The target was a DUF1573 domain-containing protein from Odoribacteraceae.

Target sequence (residues named without a prefix): MYKIILSLLCILGYSCTAPKPDLVLSTSIYDFGILETNHIYKGAVIIKNAGKGVLKIQAVDPDCSCTDVSVTKKELSAGDTCLLKFIYNTHLKSGKYENYICITANTDSLVHILQINSLVDL

Starting antibody Fv (heavy chain H: and light chain L:, each numbered sequentially): VH: EVQLVQSGAEVKKPGDSLKISCKGSGYTFIYYSIGWVRQKPGKGLEWMGIINTYRGDTRYSPSSLGQVSISVDKSISTAYLQWSSLKASDTAMYYCARISGWSGGYLNAEPIAYWGQGTLVTVSS VL: QSVLTQPPSVSAAPGQKVTISCSGSNSLTFYVEISWYQQLPETAPKLLIYENDKRASGIPDRFSGSKSGTSATLGITGLQTGDEADYYCGTVDVARQRIVFGTGTKVTVL

Structure prediction before any mutation:
């Protein structure tokens, strides 16, 4: 009986769409503020899957070798969260910096950007 | 050497005002934030809040918000913790701490390596 | 709720080993690195362990740290009378942007 009902729903043009993930950052800008040169600084922001599909984080890429980045989970169920953790090295830096971390995921918007601000050696 | 030197012990009555201080030396003061930690008699460490020493913006824990004021005078490398009206429940040891990372309320994940010696505040009638 | 739970006390004879647990909720807070602090009687806290398992400068190797899942552990081997103190774990609550300390553990040397 239930097989016949399910088949009839498919024949009547009911479609099953895959649930979609939705990557949300707790902030799109992380400001370290005033920093010393030649030091290591750590930061973290929250990644939330605000969608109904499984979120798969495919890559996290910093814009320079001064930043190391990782995530605490690569797959997030609906409503789940993880940390995007980064380590910022101010080696030989002086002045105002805007750096970026690019997050690639299985979302309709393929790429998500975190901007990191600092003012080094004021 | 990095030092955080706090003002001396205080004995007060309920309703009194009080301002205690934390002076930083041996480092560039505006490069670090100052946090405050409370320890009530026989109890553990409790985070109270933080001040950005360059901009002066603050973030308070829920238990401290509206109860105390954190401020800074960067010209003398000094942070302050202030009550307008003390309560008996404010009896505690108060520590200042040097915190890495300061900007718009974002803390970094670094440990607290430098602590003040503490200021004992006793509030009794 | 950002609570790091520790046993209220542990005790052992000199030369023995003690371990102190620190466990949190399933919040994101516990995924950040754990620090450990020693508070000797009538003194300010002192950093012992940072980044889960790294000893601060001048800390002897009989102090060790580890982290697994939502739990962290401080180990003290070769227990000495000078180790009698209160011990706290600590971390950053990223969601609430504040520092959280554990409930504290008193170590007694018998």
């Amino acid at each position: 009986m239930y097989k016949i009902i399910l088949s009839l729903l498919c024949i009547l043009g009911y479609s099953c769409t895959a649930p979609k993930p939705d990557l949300v950052l707790s902030t799109s800008i992380y400001d370290f503020g005033i920093l010393e040169t030649n030091h290591i600084y750590k930061g973290a922001v929250i990644i939330k899957n605000a969608g109904k599909g499984v979120l798969k984080i495919q890559a996290v890429d910093p814009d320079c070798s001064c930043t190391d980045v990782s995530v605490t989970k690569k797959e997030l169920s609906a409503g789940d969260t993880c940390l995007l953790k980064f380590i910022y090295n101010t080696h030989l830096k002086s002045g105002k910096y805007e750096n970026y971390i690019c997050i690639t995921a299985n979302t309709d918007s393929l790429v998500h950007i975190l901007q990191i601000n600092s003012l080094v050696d004021l | 050497e990095v030092q955080l030197v706090q003002s001396g012990a205080e004995v007060k009555k309920p309703g009194d005002s009080l301002k205690i201080s934390c002076k930083g030396s041996g480092y560039t003061f505006i490069y670090y934030s100052i946090g405050w930690v409370r320890q009530k008699p026989g109890k553990g460490l409790e985070w109270m809040g933080i001040i950005n020493t360059y901009r002066g913006d603050t973030r308070y824990s829920p238990s401290s918000l509206g109860q105390v004021s954190i401020s800074v005078d960067k010209s003398i490398s000094t942070a302050y913790l202030q009550w307008s009206s003390l309560k008996a429940s404010d009896t505690a040891m108060y520590y200042c701490a040097r915190i890495s990372g300061w900007s718009g309320g974002y803390l970094n994940a670094e440990p607290i390596a430098y602590w003040g010696q503490g200021t004992l505040v006793t509030v009794s009638s | 709720q950002s609570v790091l739970t520790q046993p209220p006390s542990v005790s052992a004879a000199p030369g023995q080993k003690v371990t102190i647990s620190c466990s949190g909720s399933n919040s994101l807070t516990f995924y950040v690195e754990i620090s450990w602090y020693q508070q000797l009687p009538e003194t300010a806290p002192k950093l012992l362990i940072y980044e889960n398992d790294k000893r601060a400068s001048g800390i002897p190797d009989r102090f060790s740290g580890s982290k697994s899942g939502t739990s962290a552990t401080l180990g003290i081997t070769g227990l000495q009378t000078g180790d009698e103190a209160d011990y706290y774990c600590g971390t950053v609550d990223v969601a609430r942007q504040r520092i959280v300390f554990g409930t504290g553990t008193k170590v007694t040397v018998l």

All structures and outcomes described here were predicted by computation, and none came from measurement.

The first variant combined H:A109V with L:N52D and ranked better than the starting design. In CDR-H3, H:A109 had only grazed K42, whereas valine lay against K42 and G43 and formed a backbone-to-backbone hydrogen bond with K42. Valine favors an extended backbone, which may have helped the loop pair with this target strand. Nearby, H:Y106 reached V45, and H:N108 engaged Y30 and F32. Position L:52 made no lasting contact in either form. Both substitutions entered the baseline, the best design so far.

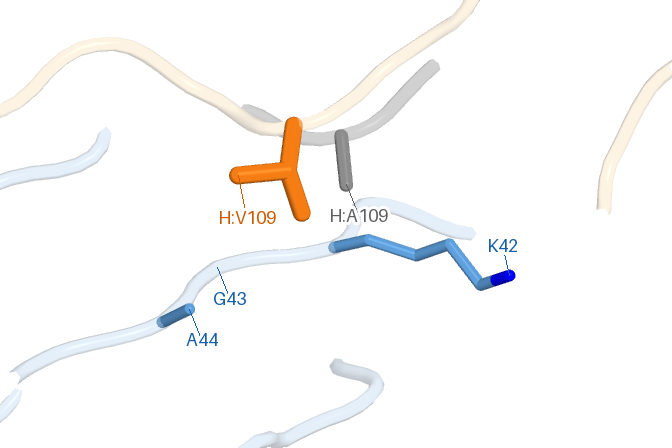
H:A109V is shown with K42, G43 and A44, with the old side chain in gray, the new one in orange and target residues in blue. Dashes in these pictures mark polar contacts in a single prediction; a bond that most other predictions lack is treated as absent in the text.

Pairing H:Y106L with L:Q97N was predicted to weaken binding. In CDR-H3, leucine still touched Y30 and V45 but gave up the tyrosine's hydrogen bond to S26 and its contact with T27, plausibly because it is shorter and has no hydroxyl. Neither residue at L:97 in CDR-L3 held the target, although L:V94 lost A44. The baseline was kept.

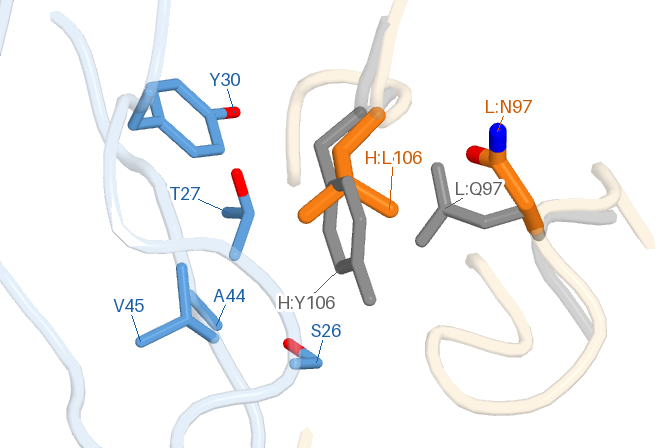
H:Y106L and L:Q97N are shown with target residues S26, T27, Y30, A44 and V45.

With H:Y31W and L:E51Q, the design ranked far worse. H:Y31 in CDR-H1 had rested against I34, E36 and D121 and hydrogen-bonded to the L122 backbone, while tryptophan retained only I34. In CDR-L2, the neutral L:Q51 still touched K42 but could not replace the glutamate's salt bridge, and H:E110 also lost its bond to the K42 backbone. Either substitution could have been responsible, and neither was kept.

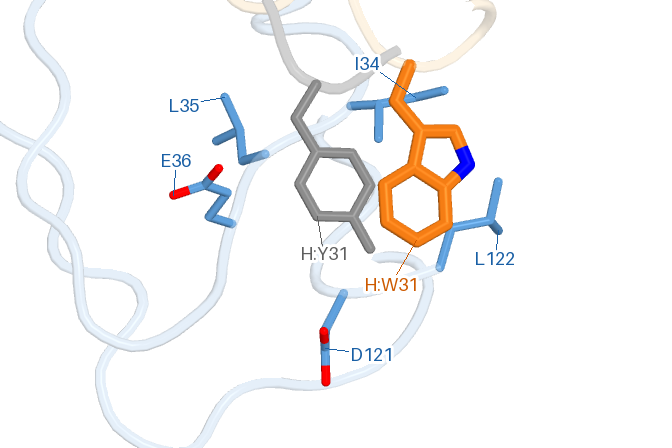
H:Y31W is shown with target residues I34, L35, E36, D121 and L122.

On its own, H:S103Y was predicted to diminish binding. This CDR-H3 serine had hydrogen-bonded to the backbone of D31. Tyrosine spread across D31, G33 and I34 but lacked that bond, suggesting that a small, well-placed polar group was worth more here than extra covered surface. Serine stayed.

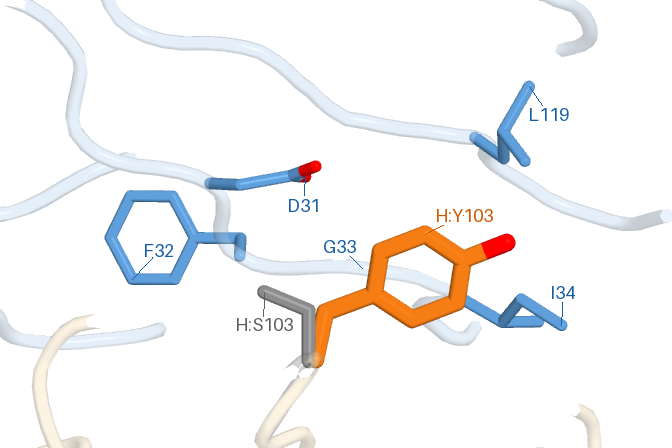
H:S103Y is shown with target residues D31 to I34 and L119.

H:L107R, also in CDR-H3, ranked far worse and was dropped. The leucine's backbone had hydrogen-bonded to Y30, but the arginine could not be placed reliably. A long, charged side chain may have unsettled the loop, though the uncertain structure left the cause open.

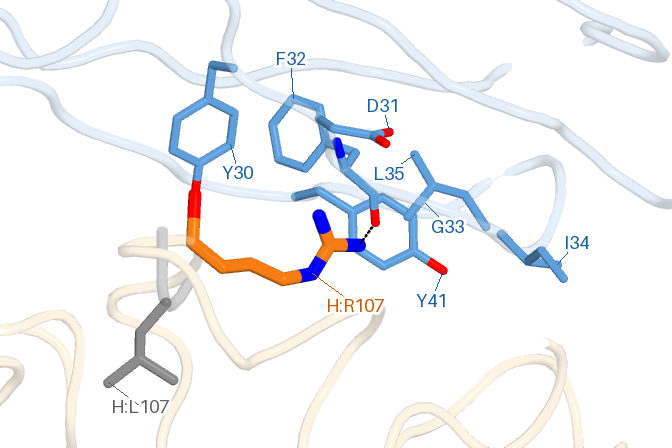
H:L107R is shown with target residues Y30 to L35 and Y41.

The CDR-H3 substitutions H:G101N and H:E110D together were predicted to weaken binding. Asparagine gained a hydrogen bond to the I34 backbone, where glycine had only skimmed the surface. Aspartate, however, lost the glutamate's packing and hydrogen bond at K42, perhaps because it is a carbon shorter, and H:Y106 slipped off V45. The effects of the two substitutions could not be separated, and both were discarded.

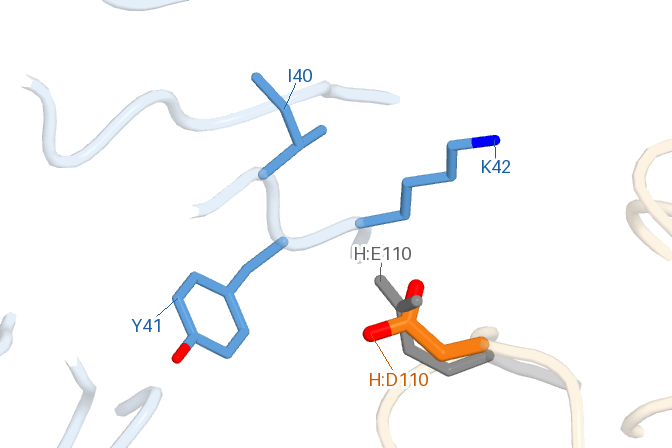
H:E110D is shown with target residues I40, Y41 and K42.

The single substitution H:E110L was predicted to diminish binding sharply. Leucine, whose side chain cannot hydrogen-bond, made no stable target contact. H:N108 picked up a bond to the K42 backbone, but the contacts of H:Y31 with D121, H:Y106 with V45 and H:L107 with Y30 disappeared. Read alongside the aspartate variant, this suggested that both the reach and the polarity of glutamate helped seat CDR-H3. The baseline kept H:E110.

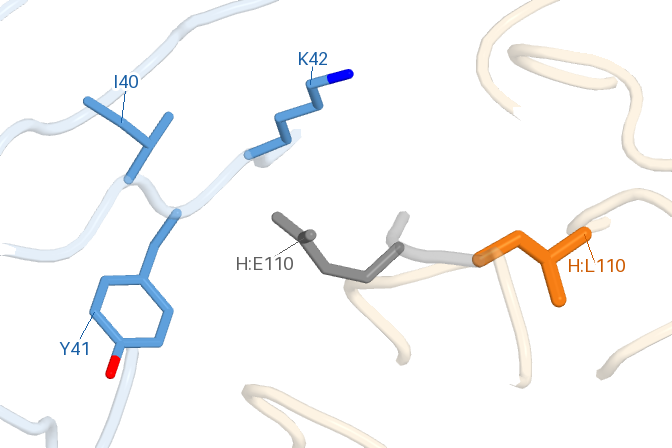
H:E110L is shown with target residues I40, Y41 and K42.

A variant carrying H:I30S and H:L107Y ranked far worse and was set aside. Position H:30 in CDR-H1 was marginal to the interface before and after, and H:Y107 preserved the backbone bond to Y30, so the local contacts explained little. Elsewhere, H:Y106 lost V45 and H:E110 lost its bond to K42. As with arginine, a larger residue at H:107 may have displaced the loop, but a contribution from H:I30S could not be excluded.

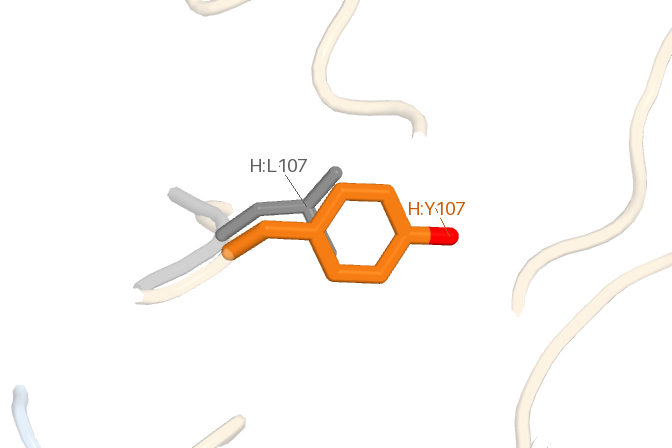
H:L107Y is shown with no target residue close enough to draw.

Introducing H:A113E and L:T29E was predicted to boost binding. Neither position, in CDR-H3 and CDR-L1 respectively, contacted the target consistently before or after. New packing appeared elsewhere: H:Y106 against S26, L:L28 against L83 and L:E33 against K42. The benefit may have come indirectly, through loop shape or added negative charge, and could not be assigned to either glutamate. Both joined the baseline.

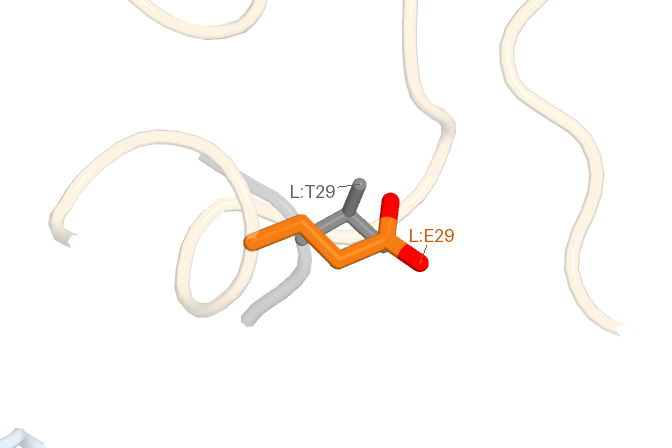
L:T29E is shown with no target residue close enough to draw.

L:V32P in CDR-L1 was predicted to strengthen binding. Valine had touched only L83, while proline nestled against A44, L83 and K85 and formed a hydrogen bond to K85 through its backbone. Its ring restricts backbone rotation and may have held the loop in a shape suited to these strands. L:E51 also gained packing with K42, although L:L28 lost C82 and L83, and L:Y31 lost T72. The proline was carried forward.

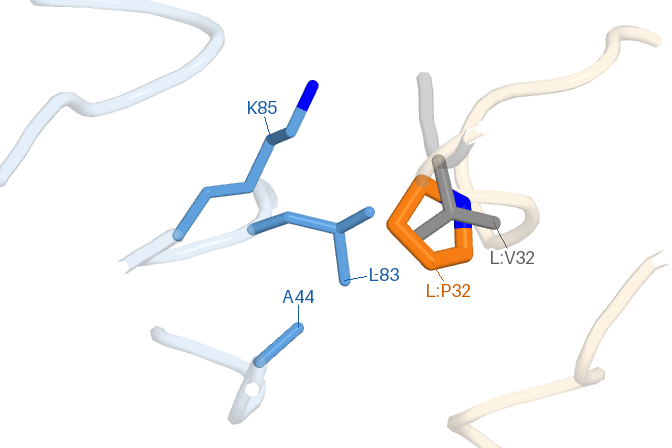
L:V32P is shown with target residues A44, L83 and K85.

H:Y31T left the ranking about the same. Threonine retained I34 and E36 but gave up the tyrosine's interactions with D121 and L122. Meanwhile, H:I30 settled against L122 and H:S100 lost Y41. The tyrosine's bonds to the end of the target chain thus seemed dispensable or replaceable, but with no clear gain the baseline stood.

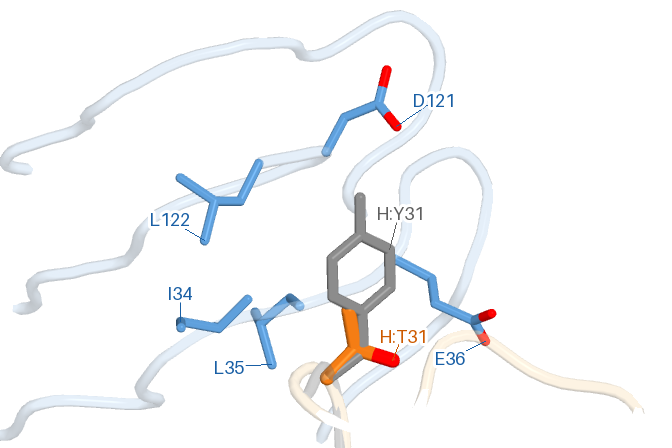
H:Y31T is shown with target residues I34, L35, E36, D121 and L122.

Combining H:I30R with H:Y54N made little difference to predicted binding. Arginine formed a hydrogen bond to the backbone of L122, a residue the isoleucine had only brushed, while H:Y31 lost its own bond there. In CDR-H2, asparagine kept the tyrosine's contact with I34 but not with L122. Gains and losses may have cancelled, and the pair was not adopted.

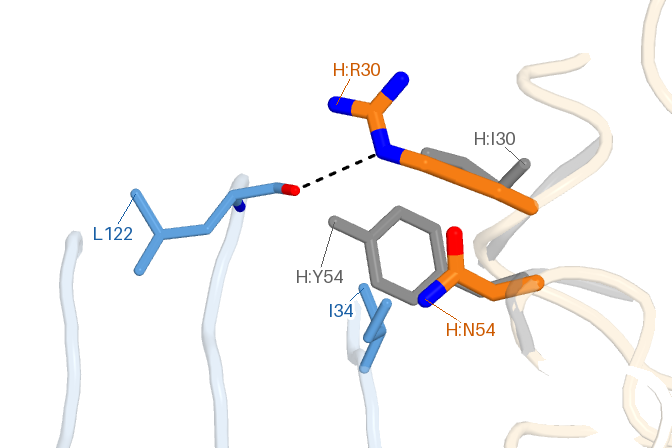
H:I30R and H:Y54N are shown with target residues I34 and L122.

The L:E29Y variant ranked worse. Where glutamate had sat at the fringe of the interface, tyrosine lay against I46 and T81 and hydrogen-bonded to T81. However, L:P32 lost its packing with A44 and L83 and its bond to K85, while L:Y31 moved onto A44 and K85. The aromatic ring apparently won its contacts by rearranging CDR-L1 at the proline's expense, so glutamate remained.

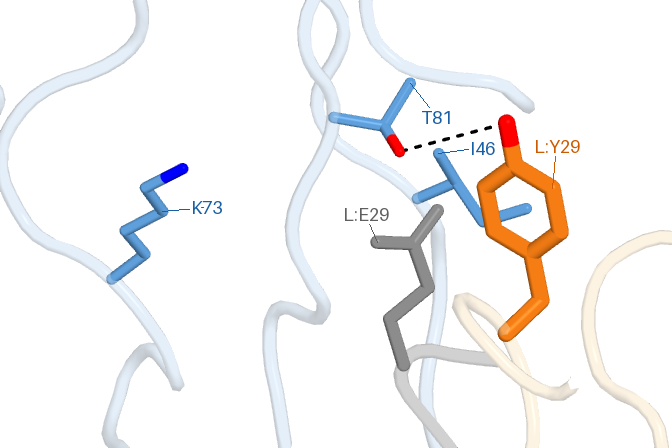
L:E29Y is shown with target residues I46, K73 and T81.

The reversion L:D52N, together with L:A56P, ranked about level with the baseline and was not retained. Neither CDR-L2 position had a persistent target contact in either form. This hinted that H:A109V had supplied the first variant's gain, although the valine was never tested alone.

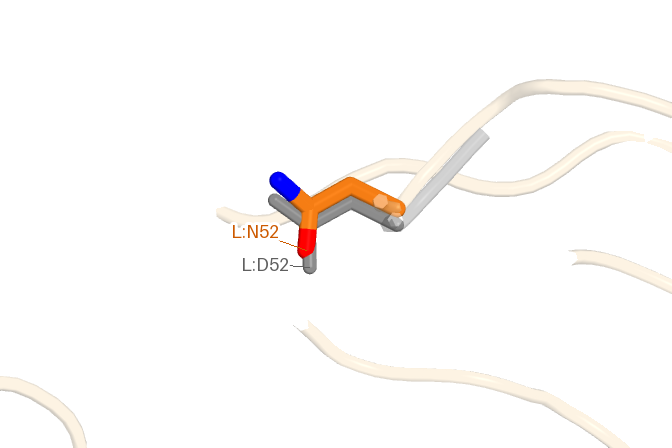
L:D52N is shown with no target residue close enough to draw.

The best design overall carried H:A109V, H:A113E, L:T29E, L:V32P and L:N52D. It ranked far better than the start, and its interface was predicted with confidence.

Final sequence: VH: EVQLVQSGAEVKKPGDSLKISCKGSGYTFIYYSIGWVRQKPGKGLEWMGIINTYRGDTRYSPSSLGQVSISVDKSISTAYLQWSSLKASDTAMYYCARISGWSGGYLNVEPIEYWGQGTLVTVSS VL: QSVLTQPPSVSAAPGQKVTISCSGSNSLEFYPEISWYQQLPETAPKLLIYEDDKRASGIPDRFSGSKSGTSATLGITGLQTGDEADYYCGTVDVARQRIVFGTGTKVTVL

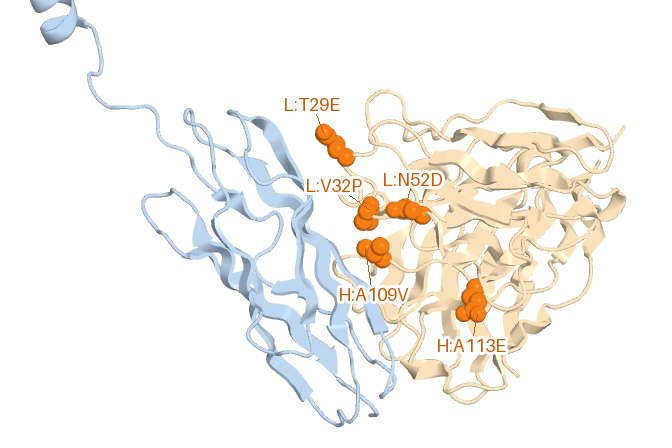
The whole final complex is shown with the target in pale blue, the binder in pale orange and the side chains that differ from the start as orange spheres.

The predictions favored a binder with CDR-H3 seated against the target strands around Y30 and K42. That meant a small hydrogen-bonding residue at H:103, tyrosine at H:106, leucine at H:107, a compact hydrophobic valine at H:109 and a full-length glutamate at H:110, with H:N108 bonding to Y30 and F32. On the light chain, they favored proline at L:32 against A44, L83 and K85. The acidic L:E33 and L:E51 paired with K42, and the hydrophobic L:F30 and L:V94 covered I46, though none of these was tested in isolation. H:Y31, H:Y32 and H:Y54 covered the patch around I34 and E36, where some smaller polar replacements were tolerated.

The predictions argued against bulky residues at H:103 and L:29, arginine at H:107 and leucine at H:110. Paired substitutions gave less certain warnings against tyrosine at H:107, tryptophan at H:31, shortening H:106 or H:110, and neutralizing L:51. Extra contact at one position generally did not pay when it cost the hydrogen bonds that held CDR-H3 and CDR-L1 against the target.